The surface covered by the antibody Fv lay on a bacterial bacilliredoxin of the BrxA/BrxB family. It took in the target's N-terminal segment, several neighboring loops and a set of arginines presented by helices.

Target sequence: MYPTEMTDPIRDEVRAMGMTEATTPAAVTAAVSQPGATLVFVNSICGCAAGGARPGLAKALADSPKKPRVVTVFAGVDREATAAARGQFPEYPPSSPSAALLKDGEVVWFLHRHQIEGRRPEQIAQAFQQAFAAHC

Starting Fv: VH: QLQLQESGPGLVKPSETLTLTCTVSGGSVSSTYVTWVWIRQPPGKGLEWIGHIDDDGNTDYNPSLKSRVTVSVDTSKNQFSLKLNSVAATDTALYYCARSKYDKEDIRIDIWGQGTLVTVSS VL: QSALTQPASVSGSPGQSITISCTGTSSDIGLYNYVSWYQQHPGKAPELMIYKVSNRPSGVSDRFSGSKSGNTASLTISGLQAEDEADYYCSSLDSDAAWVFGGGTKLTVL

Predicted starting complex, target first:
Amino acid sequence: MYPTEMTDPIRDEVRAMGMTEATTPAAVTAAVSQPGATLVFVNSICGCAAGGARPGLAKALADSPKKPRVVTVFAGVDREATAAARGQFPEYPPSSPSAALLKDGEVVWFLHRHQIEGRRPEQIAQAFQQAFAAHC
Amino acid sequence: QLQLQESGPGLVKPSETLTLTCTVSGGSVSSTYVTWVWIRQPPGKGLEWIGHIDDDGNTDYNPSLKSRVTVSVDTSKNQFSLKLNSVAATDTALYYCARSKYDKEDIRIDIWGQGTLVTVSS
Amino acid sequence: QSALTQPASVSGSPGQSITISCTGTSSDIGLYNYVSWYQQHPGKAPELMIYKVSNRPSGVSDRFSGSKSGNTASLTISGLQAEDEADYYCSSLDSDAAWVFGGGTKLTVL
């Protein structure tokens, strides 16, 4: 896993945003089995997560009147939990950061790393907001 | 013993795409807890990080280059690659591939390739 | 992306000690302890001499030592020898998980 000195502040950041951190496969299964809408956020140490995906999601969660529960897995850190989360959306190639919106256990929307890279947080927030409005 | 060797064209025309490969021997490009790194050194100048890809596929790129650069892995050939689009004379440099190792306490670049000179010229 | 600041050159006589400085910011050198130093002889690839501020890889002489205070790291070479004549680079990892290198220091042994 990456150095804990680098990853601990990132864990604090996602917890402060109201995300539930799933560090085990069982925690992932429990989170995605809940009825209603669940966003599975694949967290990453990389710059496009730090400068784009996390700030964009934070803005979308703060600004949206309808929003899902958010569970997060830490790619490259919590490897078993990340693999379990990716098993919930196997039709999408692995990427990080990324996000899947599940409604009653089914994937209804996905955001791939390619849709995050090179984008400003405001653009990423709009993508999340549109998904929340459509499916939550 | 892990060794890295760069390969690719020595000469590229302006506006074209530079593609370099790094062959990994004495180990696997699929190794866990590593990142595969590209670094360049313009003639008579210092080192510049270009980008890297980790064992989970996470990439990061130098902000000054990120619109033009892609780093990728080919597990079937035990290689990783650099693609740099729209090259200019300022992209003339000695290009190194390298390995970084990480664990829960540390991260460092510990192994370098020999370097390959790329000249951008008409 | 900012480079770390090193002196362009330093010199010393055989047997002396010299120190090379590497100054960054609170977002790199001052943020983490992943400071490395590399030695590069002419026509050769860089070689890792120091990692995590002060650790030596196996096979690196104990004449090489590293330290850090605030935003400045230092490489010290004691008992200077002719083969120490080379270029020296520092590196750090920044808050965006990006590698940042120093501009390099040419060490001349007189």
């Amino acid at each position: 896993m990456y150095p804990t000195e680098m990853t601990d502040p990132i864990r604090d950041e996602v917890r402060a945003m109201g995300m539930t951190e799933a560090t085990t496969p069982a925690a992932v299964t429990a989170a995605v089995s809940q009825p209603g809408a669940t966003l599975v956020f694949v967290n990453s140490i990389c710059g496009c997560a730090a400068g784009g995906a996390r700030p964009g999601l934070a803005k979308a969660l703060a600004d949206s009147p309808k929003k899902p529960r958010v569970v997060t897995v830490f790619a490259g850190v919590d490897r078993e939990a990340t693999a379990a989360a990716r098993g919930q959306f196997p039709e999408y190639p692995p990427s990080s950061p990324s996000a899947a919106l599940l409604k009653d256990g089914e994937v209804v929307w996905f955001l791939h790393r390619h849709q995050i890279e090179g984008r400003r947080p405001e653009q990423i927030a709009q993508a999340f907001q549109q998904a929340f409005a459509a499916h939550c | 013993q892990l060794q890295l060797q760069e390969s690719g064209p020595g000469l590229v025309k302006p506006s074209e795409t530079l593609t370099l490969t790094c062959t990994v021997s004495g180990g696997s490009v699929s190794s866990t807890y590593v990142t595969w790194v590209w670094i360049r050194q313009p003639p008579g100048k210092g080192l510049e990080w270009i980008g890297h890809i980790d064992d989970d596929g996470n990439t990061d790129y130098n902000p000054s280059l990120k619109s033009r650069v892609t780093v990728s892995v080919d597990t079937s050939k035990n290689q990783f690659s650099l693609k740099l689009n729209s090259v200019a004379a300022t992209d003339t440099a000695l290009y190194y591939c390298a390995r970084s190792k990480y664990d829960k306490e540390d991260i460092r670049i510990d192994i370098w390739g020999q370097g390959t000179l790329v000249t951008v010229s008409s | 992306q900012s480079a770390l600041t090193q002196p362009a050159s330093v010199s010393g006589s055989p047997g002396q000690s010299i120190t090379i400085s590497c100054t960054g910011t609170s977002s790199d050198i001052g943020l983490y302890n992943y400071v490395s130093w590399y030695q590069q002889h002419p026509g050769k690839a860089p070689e890792l001499m120091i990692y995590k501020v002060s650790n030596r890889p196996s096979g690196v002489s104990d004449r090489f030592s590293g330290s850090k205070s605030g935003n400045t790291a230092s490489l010290t070479i004691s008992g200077l020898q002719a083969e120490d004549e080379a270029d020296y680079y520092c590196s750090s990892l920044d808050s965006d998980a990006a590698w940042v290198f120093g501009g390099g220091t040419k060490l001349t042994v007189l």

Residues are numbered sequentially along each chain, not by an antibody scheme, and binder residues are marked heavy or light. All structures and outcomes here came from a computational model, so they are plausible predictions that no experiment has checked. Each trial was compared with the working design, the best found up to that point.

Trial 1, light Y32A, was predicted to destabilize the complex. The tyrosine in CDR-L1 had rested against target E5 and M6, whereas alanine made no lasting contact. A new hydrogen bond from light N33 to target E5 apparently did not make up for the missing ring.

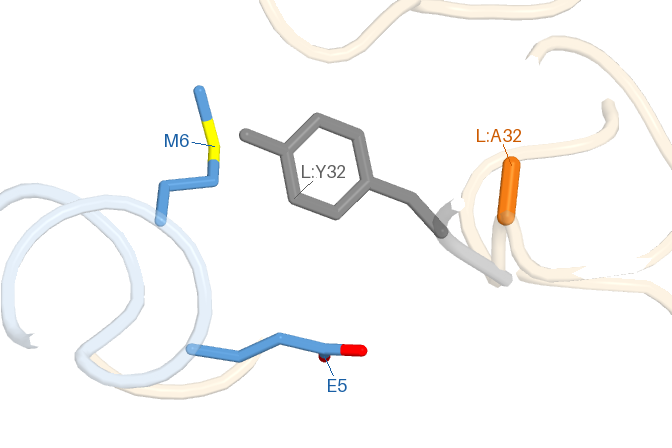
Light Y32A beside target E5 and M6, with the old side chain in gray, the new one in orange and target residues in blue. Here and below, any dashes link polar atoms that lie close in one sampled model; the description keeps to bonds found in a majority of the models.

In trial 2, heavy I109F made the Fv less likely to bind, by the model. This CDR-H3 isoleucine had no steady contact with the target, and the variant could not be placed reliably, so the contacts left the loss unexplained.

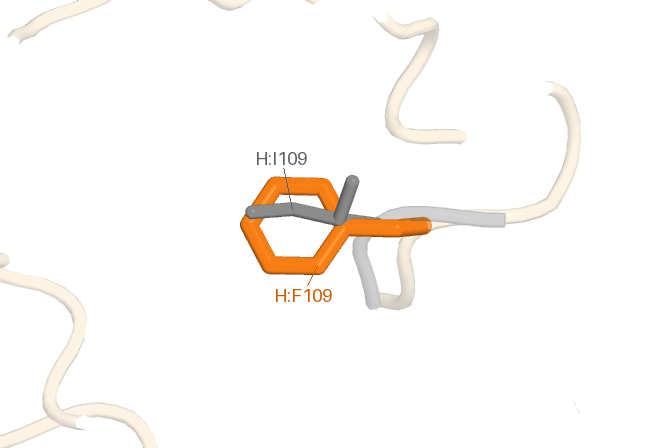
Heavy I109F, with no target residue near enough to be drawn.

Trial 3 introduced heavy Y102W, which was predicted to destabilize the complex greatly. The CDR-H3 tyrosine had lain against target M1 and Y2 while hydrogen bonding to target R79. Tryptophan is bulkier and lacks the hydroxyl, so it may have suited this dual role poorly, although its modelled position was uncertain.

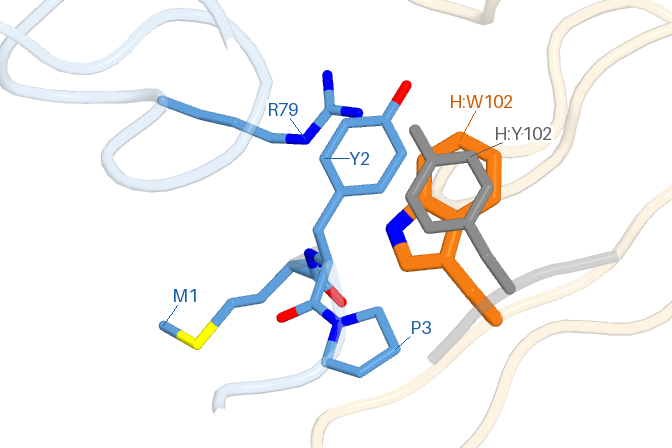
Heavy Y102W with target M1, Y2, P3 and R79.

With heavy T59E in trial 4, the model judged the Fv more likely to bind. The CDR-H2 threonine had hydrogen bonded to target R113 through both backbone and side chain. Glutamate kept the backbone bond, lay along the arginine and formed a salt bridge with it, which plausibly outweighed the like charge of nearby target E117. Contacts also shifted elsewhere, with heavy T32 meeting target R79 and heavy T35 meeting target Y2. The substitution entered the working design.

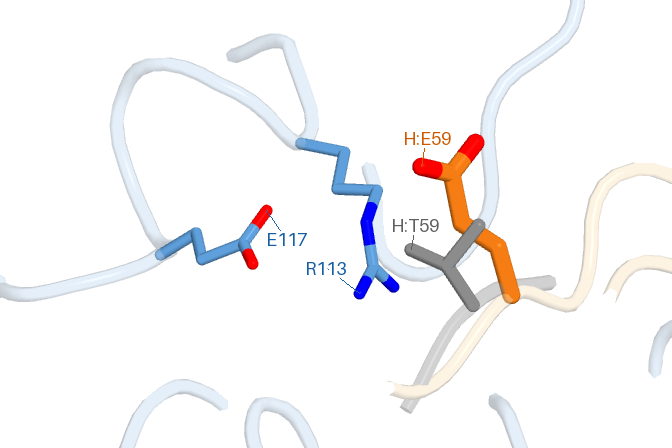
Heavy T59E with target R113 and E117.

Trial 5, light Y32R, left the Fv far less likely to bind, by the model. Arginine did not take over the ring's contacts with target E5 and M6. The Fv also shifted, separating heavy T32, Y33 and T35 from target R79, M1 and Y2, respectively. Since neither a small residue nor a long cationic one served, the aromatic face was probably what mattered.

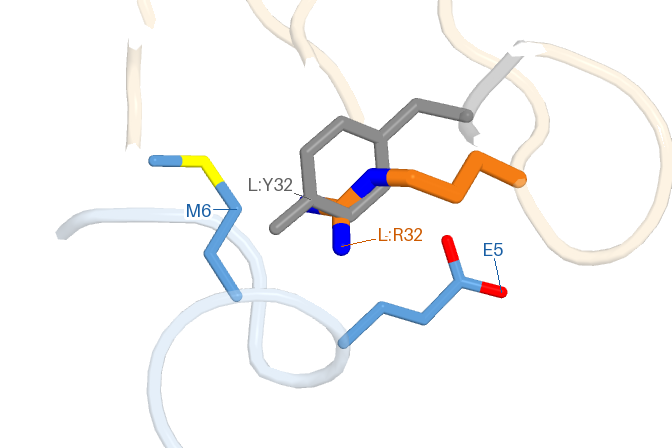
Light Y32R with target E5 and M6.

Trial 6 combined heavy D60L/K104P and was predicted to destabilize the complex severely. Heavy D60, in CDR-H2, had touched target C46 and hydrogen bonded to the backbone of target G47. Heavy K104, in CDR-H3, had lain against target M1 and T4 and bonded to the latter backbone to backbone. Leucine has no polar side chain and proline no backbone NH, so either could have done harm, but the variant had no dependable pose to inspect.

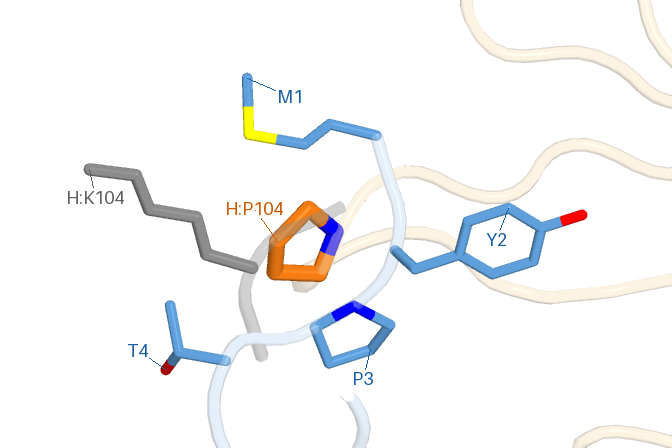
Heavy K104P with target M1, Y2, P3 and T4.

In trial 7, heavy N58E/E59A left predicted stability about unchanged. Heavy position 58 traded hydrogen bonds with target S44 and A75 for a salt bridge to target R86 and a hydrogen bond to target S96. Heavy A59 retained only the backbone bond to target R113, while heavy D60 took up a salt bridge with that arginine. Gains and losses seemed to cancel, and the pair was not kept.

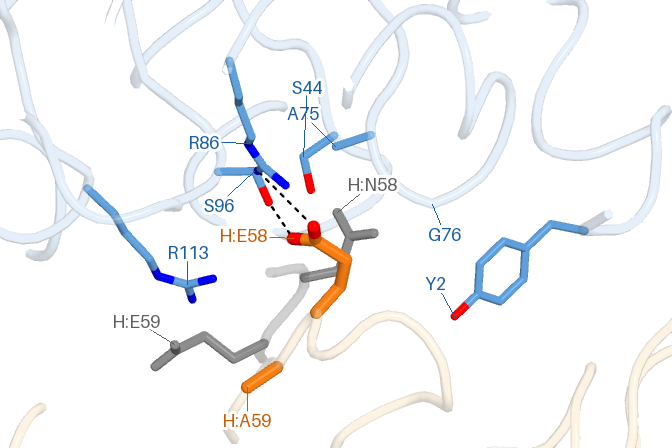
Heavy N58E/E59A with target residues including S44, A75, R86, S96 and R113.

Heavy D55Q/Y102L, in trial 8, made binding much less likely in the model. Glutamine in CDR-H2 only grazed target R79, where aspartate had formed a salt bridge. Leucine still met target Y2 but lost target M1 and the hydrogen bond to R79. Both substitutions thus withdrew a partner from the same arginine, and a new salt bridge to it from heavy D56 apparently could not compensate.

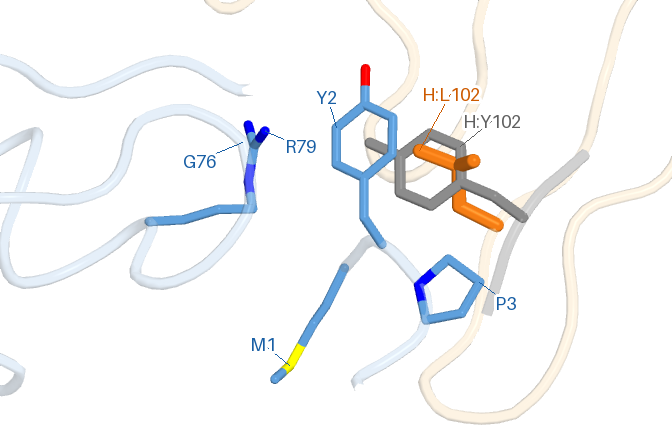
Heavy Y102L with target M1, Y2, P3, G76 and R79.

Trial 9 tested heavy K104I alone, and a large destabilization was predicted. Lysine had contacted target M1 and T4, but no reliable arrangement emerged for the variant. Isoleucine, unlike proline, can still donate a backbone hydrogen bond. One possible link between them is that both restrict the backbone more than lysine does.

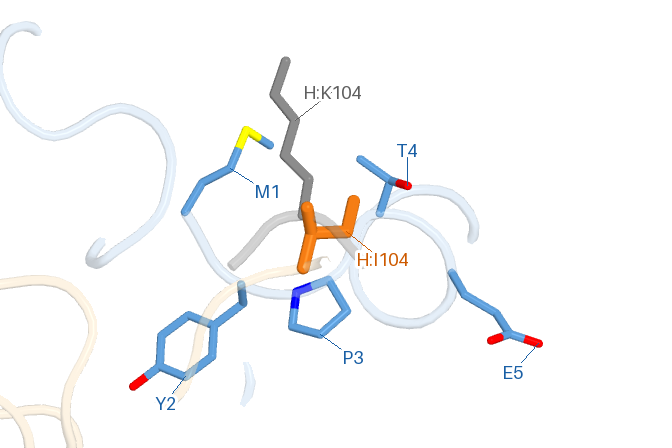
Heavy K104I, laid onto the earlier design's pose, with target M1 through E5.

In trial 10, light D96N was predicted to stabilize the complex. The CDR-L3 aspartate had only brushed target G47, and asparagine made similarly faint contact with target I45 and G47. So small a difference did not explain the gain, although a neutral amide may cost less to shield from water than a carboxylate. The substitution was carried forward alongside heavy T59E.

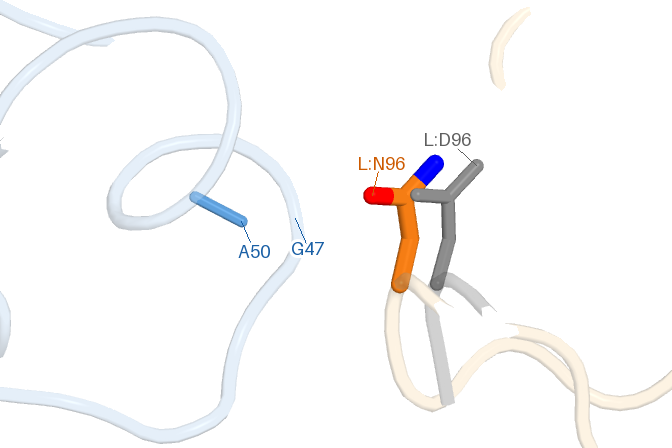
Light D96N with target G47 and A50.

Trial 11, heavy Y102W/light L31V, gave an Fv far less likely to bind, by the model. Tryptophan stayed against target M1 and Y2 but made no hydrogen bond to target R79, and heavy T35 lost touch with target Y2. In CDR-L1, valine skimmed target E5 just as leucine had.

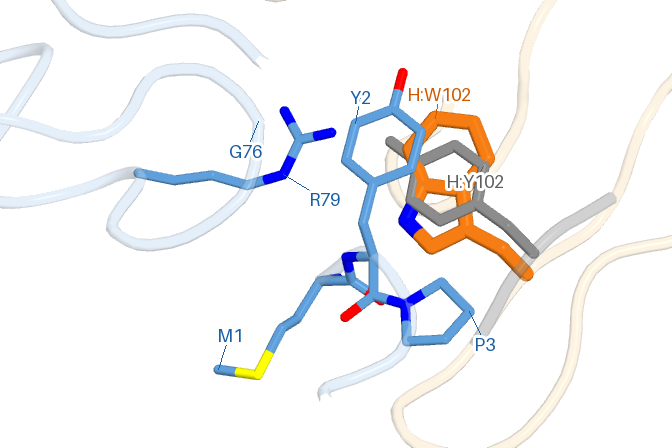
Heavy Y102W with target M1, Y2, P3, G76 and R79.

Heavy Y102W/I107V followed in trial 12 and was predicted to destabilize the complex. Here tryptophan lay against target Y2, P3 and M6, giving up target M1 and R79. The shorter valine in CDR-H3 kept target P3 but no longer reached Y2, and the backbone bond between heavy G57 and target S96 also disappeared.

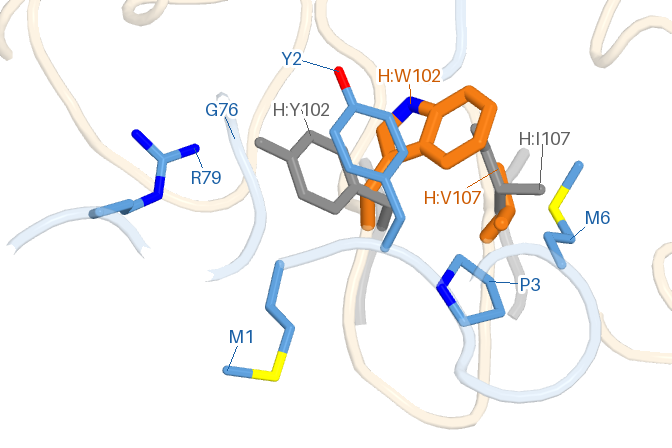
Heavy Y102W/I107V with target M1, Y2, P3, M6, G76 and R79.

Trial 13 made heavy Y102W by itself in the updated working design, and the modelled likelihood of binding fell sharply. As in trial 11, the hydrogen bond to target R79 and the contact between heavy T35 and target Y2 were lost. Tryptophan alone was therefore enough for a large penalty, which heavy I107V seemed to have softened in trial 12.

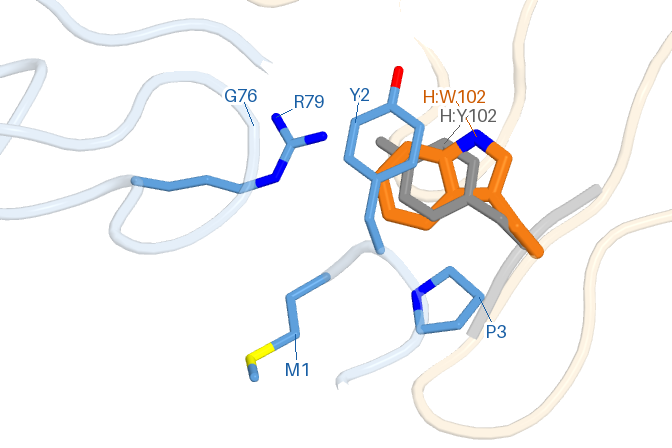
Heavy Y102W near target M1, Y2, P3, G76 and R79.

In trial 14, heavy Y102W/light D94L was about as likely to bind as the working design, by the model. Tryptophan again lacked the bond to target R79, but it lay on target Y2 and P3 and bonded through its backbone to target M1. In CDR-L3, leucine lightly touched target M6 where aspartate had made no steady contact, and light N96 and A97 gained contacts with target C46 and Y2, respectively. Comparison with trial 13 suggested that light D94L offset the cost of tryptophan. The pair was not adopted.

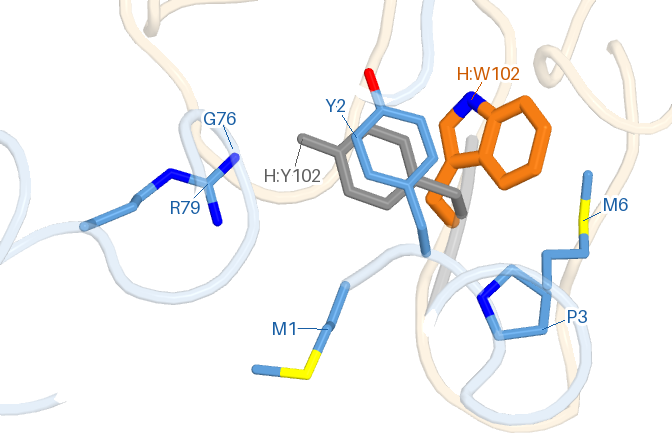
Heavy Y102W with target M1, Y2, P3, M6, G76 and R79.

Trial 15 made light L93V/D94L, and the pair was predicted to stabilize the complex. Valine preserved the contact with target M6 and the new leucine brushed the same methionine, while heavy I107 lost its contact with target Y2. A less charged, more hydrophobic surface may have suited the methionine. That reading agreed with trial 14, although neither substitution was tested alone. Both joined the working design.

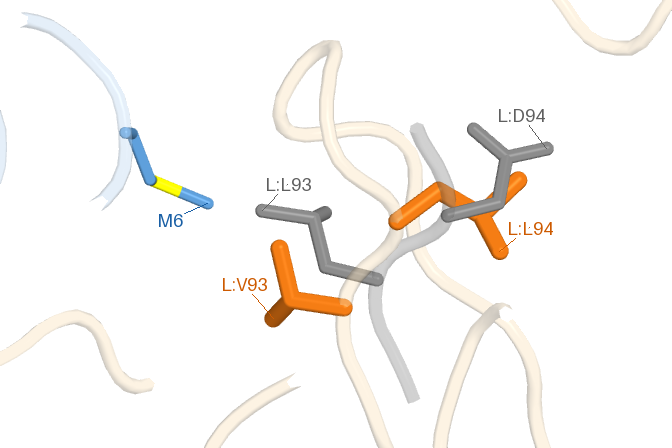
Light L93V/D94L with target M6.

In trial 16, heavy N58I lowered the modelled likelihood of binding. Isoleucine still rested on target A75 but could not reproduce asparagine's hydrogen bonds to target S44 and the A75 backbone. Heavy T32, T35 and D56 also lost contacts. Together with the glutamate tolerated in trial 7, this suggested a need for a polar side chain.

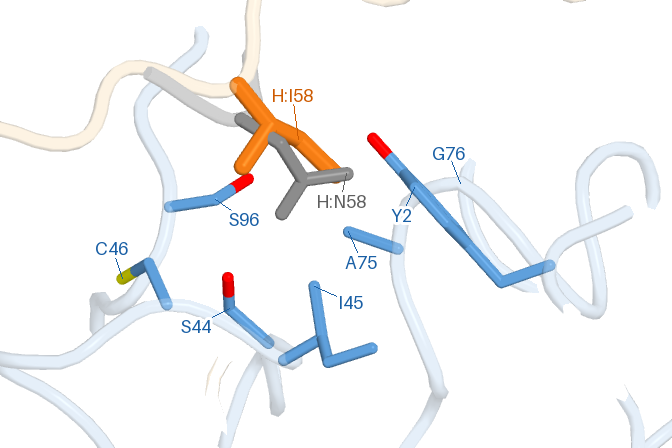
Heavy N58I with target residues including S44, I45, A75 and S96.

The best design overall was that of trial 15, carrying heavy T59E and light L93V/D94L/D96N. By the model, it was far more likely to bind than the starting Fv, and its interface was predicted with confidence.

Final Fv: VH: QLQLQESGPGLVKPSETLTLTCTVSGGSVSSTYVTWVWIRQPPGKGLEWIGHIDDDGNEDYNPSLKSRVTVSVDTSKNQFSLKLNSVAATDTALYYCARSKYDKEDIRIDIWGQGTLVTVSS VL: QSALTQPASVSGSPGQSITISCTGTSSDIGLYNYVSWYQQHPGKAPELMIYKVSNRPSGVSDRFSGSKSGNTASLTISGLQAEDEADYYCSSVLSNAAWVFGGGTKLTVL

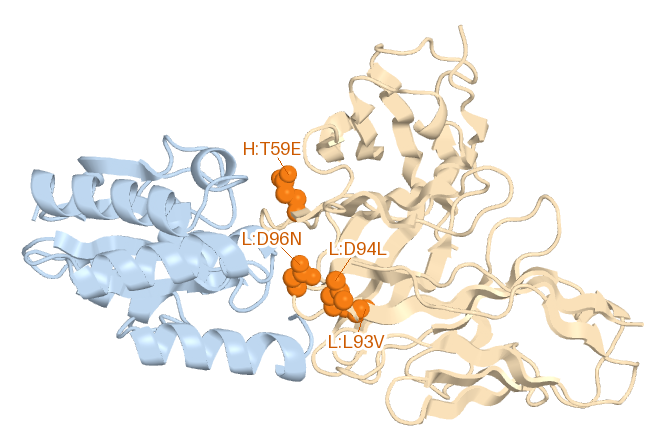
The whole final complex, with the target in pale blue, the binder in pale orange and side chains that differ from the start as orange spheres.

At the target's N-terminal segment, the predictions favored tyrosine at light 32 against target E5 and M6, lysine at heavy 104 along target M1 and T4, and tyrosine at heavy 102 linking target M1 and Y2 to R79. In CDR-L3 they favored uncharged residues, with valine and leucine at light 93 and 94 near target M6 and asparagine at light 96 beside target C46 and G47.

Around the target's arginines, they favored an acidic, polar CDR-H2. Heavy D55 and D56 paired with target R79 and R86, while heavy N58 and D60 supplied hydrogen bonds. Glutamate at heavy 59 lay against target R113, although its salt bridge was absent from the final model. The changes to avoid, by these predictions, were removing the ring at light 32, putting isoleucine at heavy 58 or 104, introducing phenylalanine at heavy 109, and depriving target R79 of its polar partners without a compensating gain elsewhere.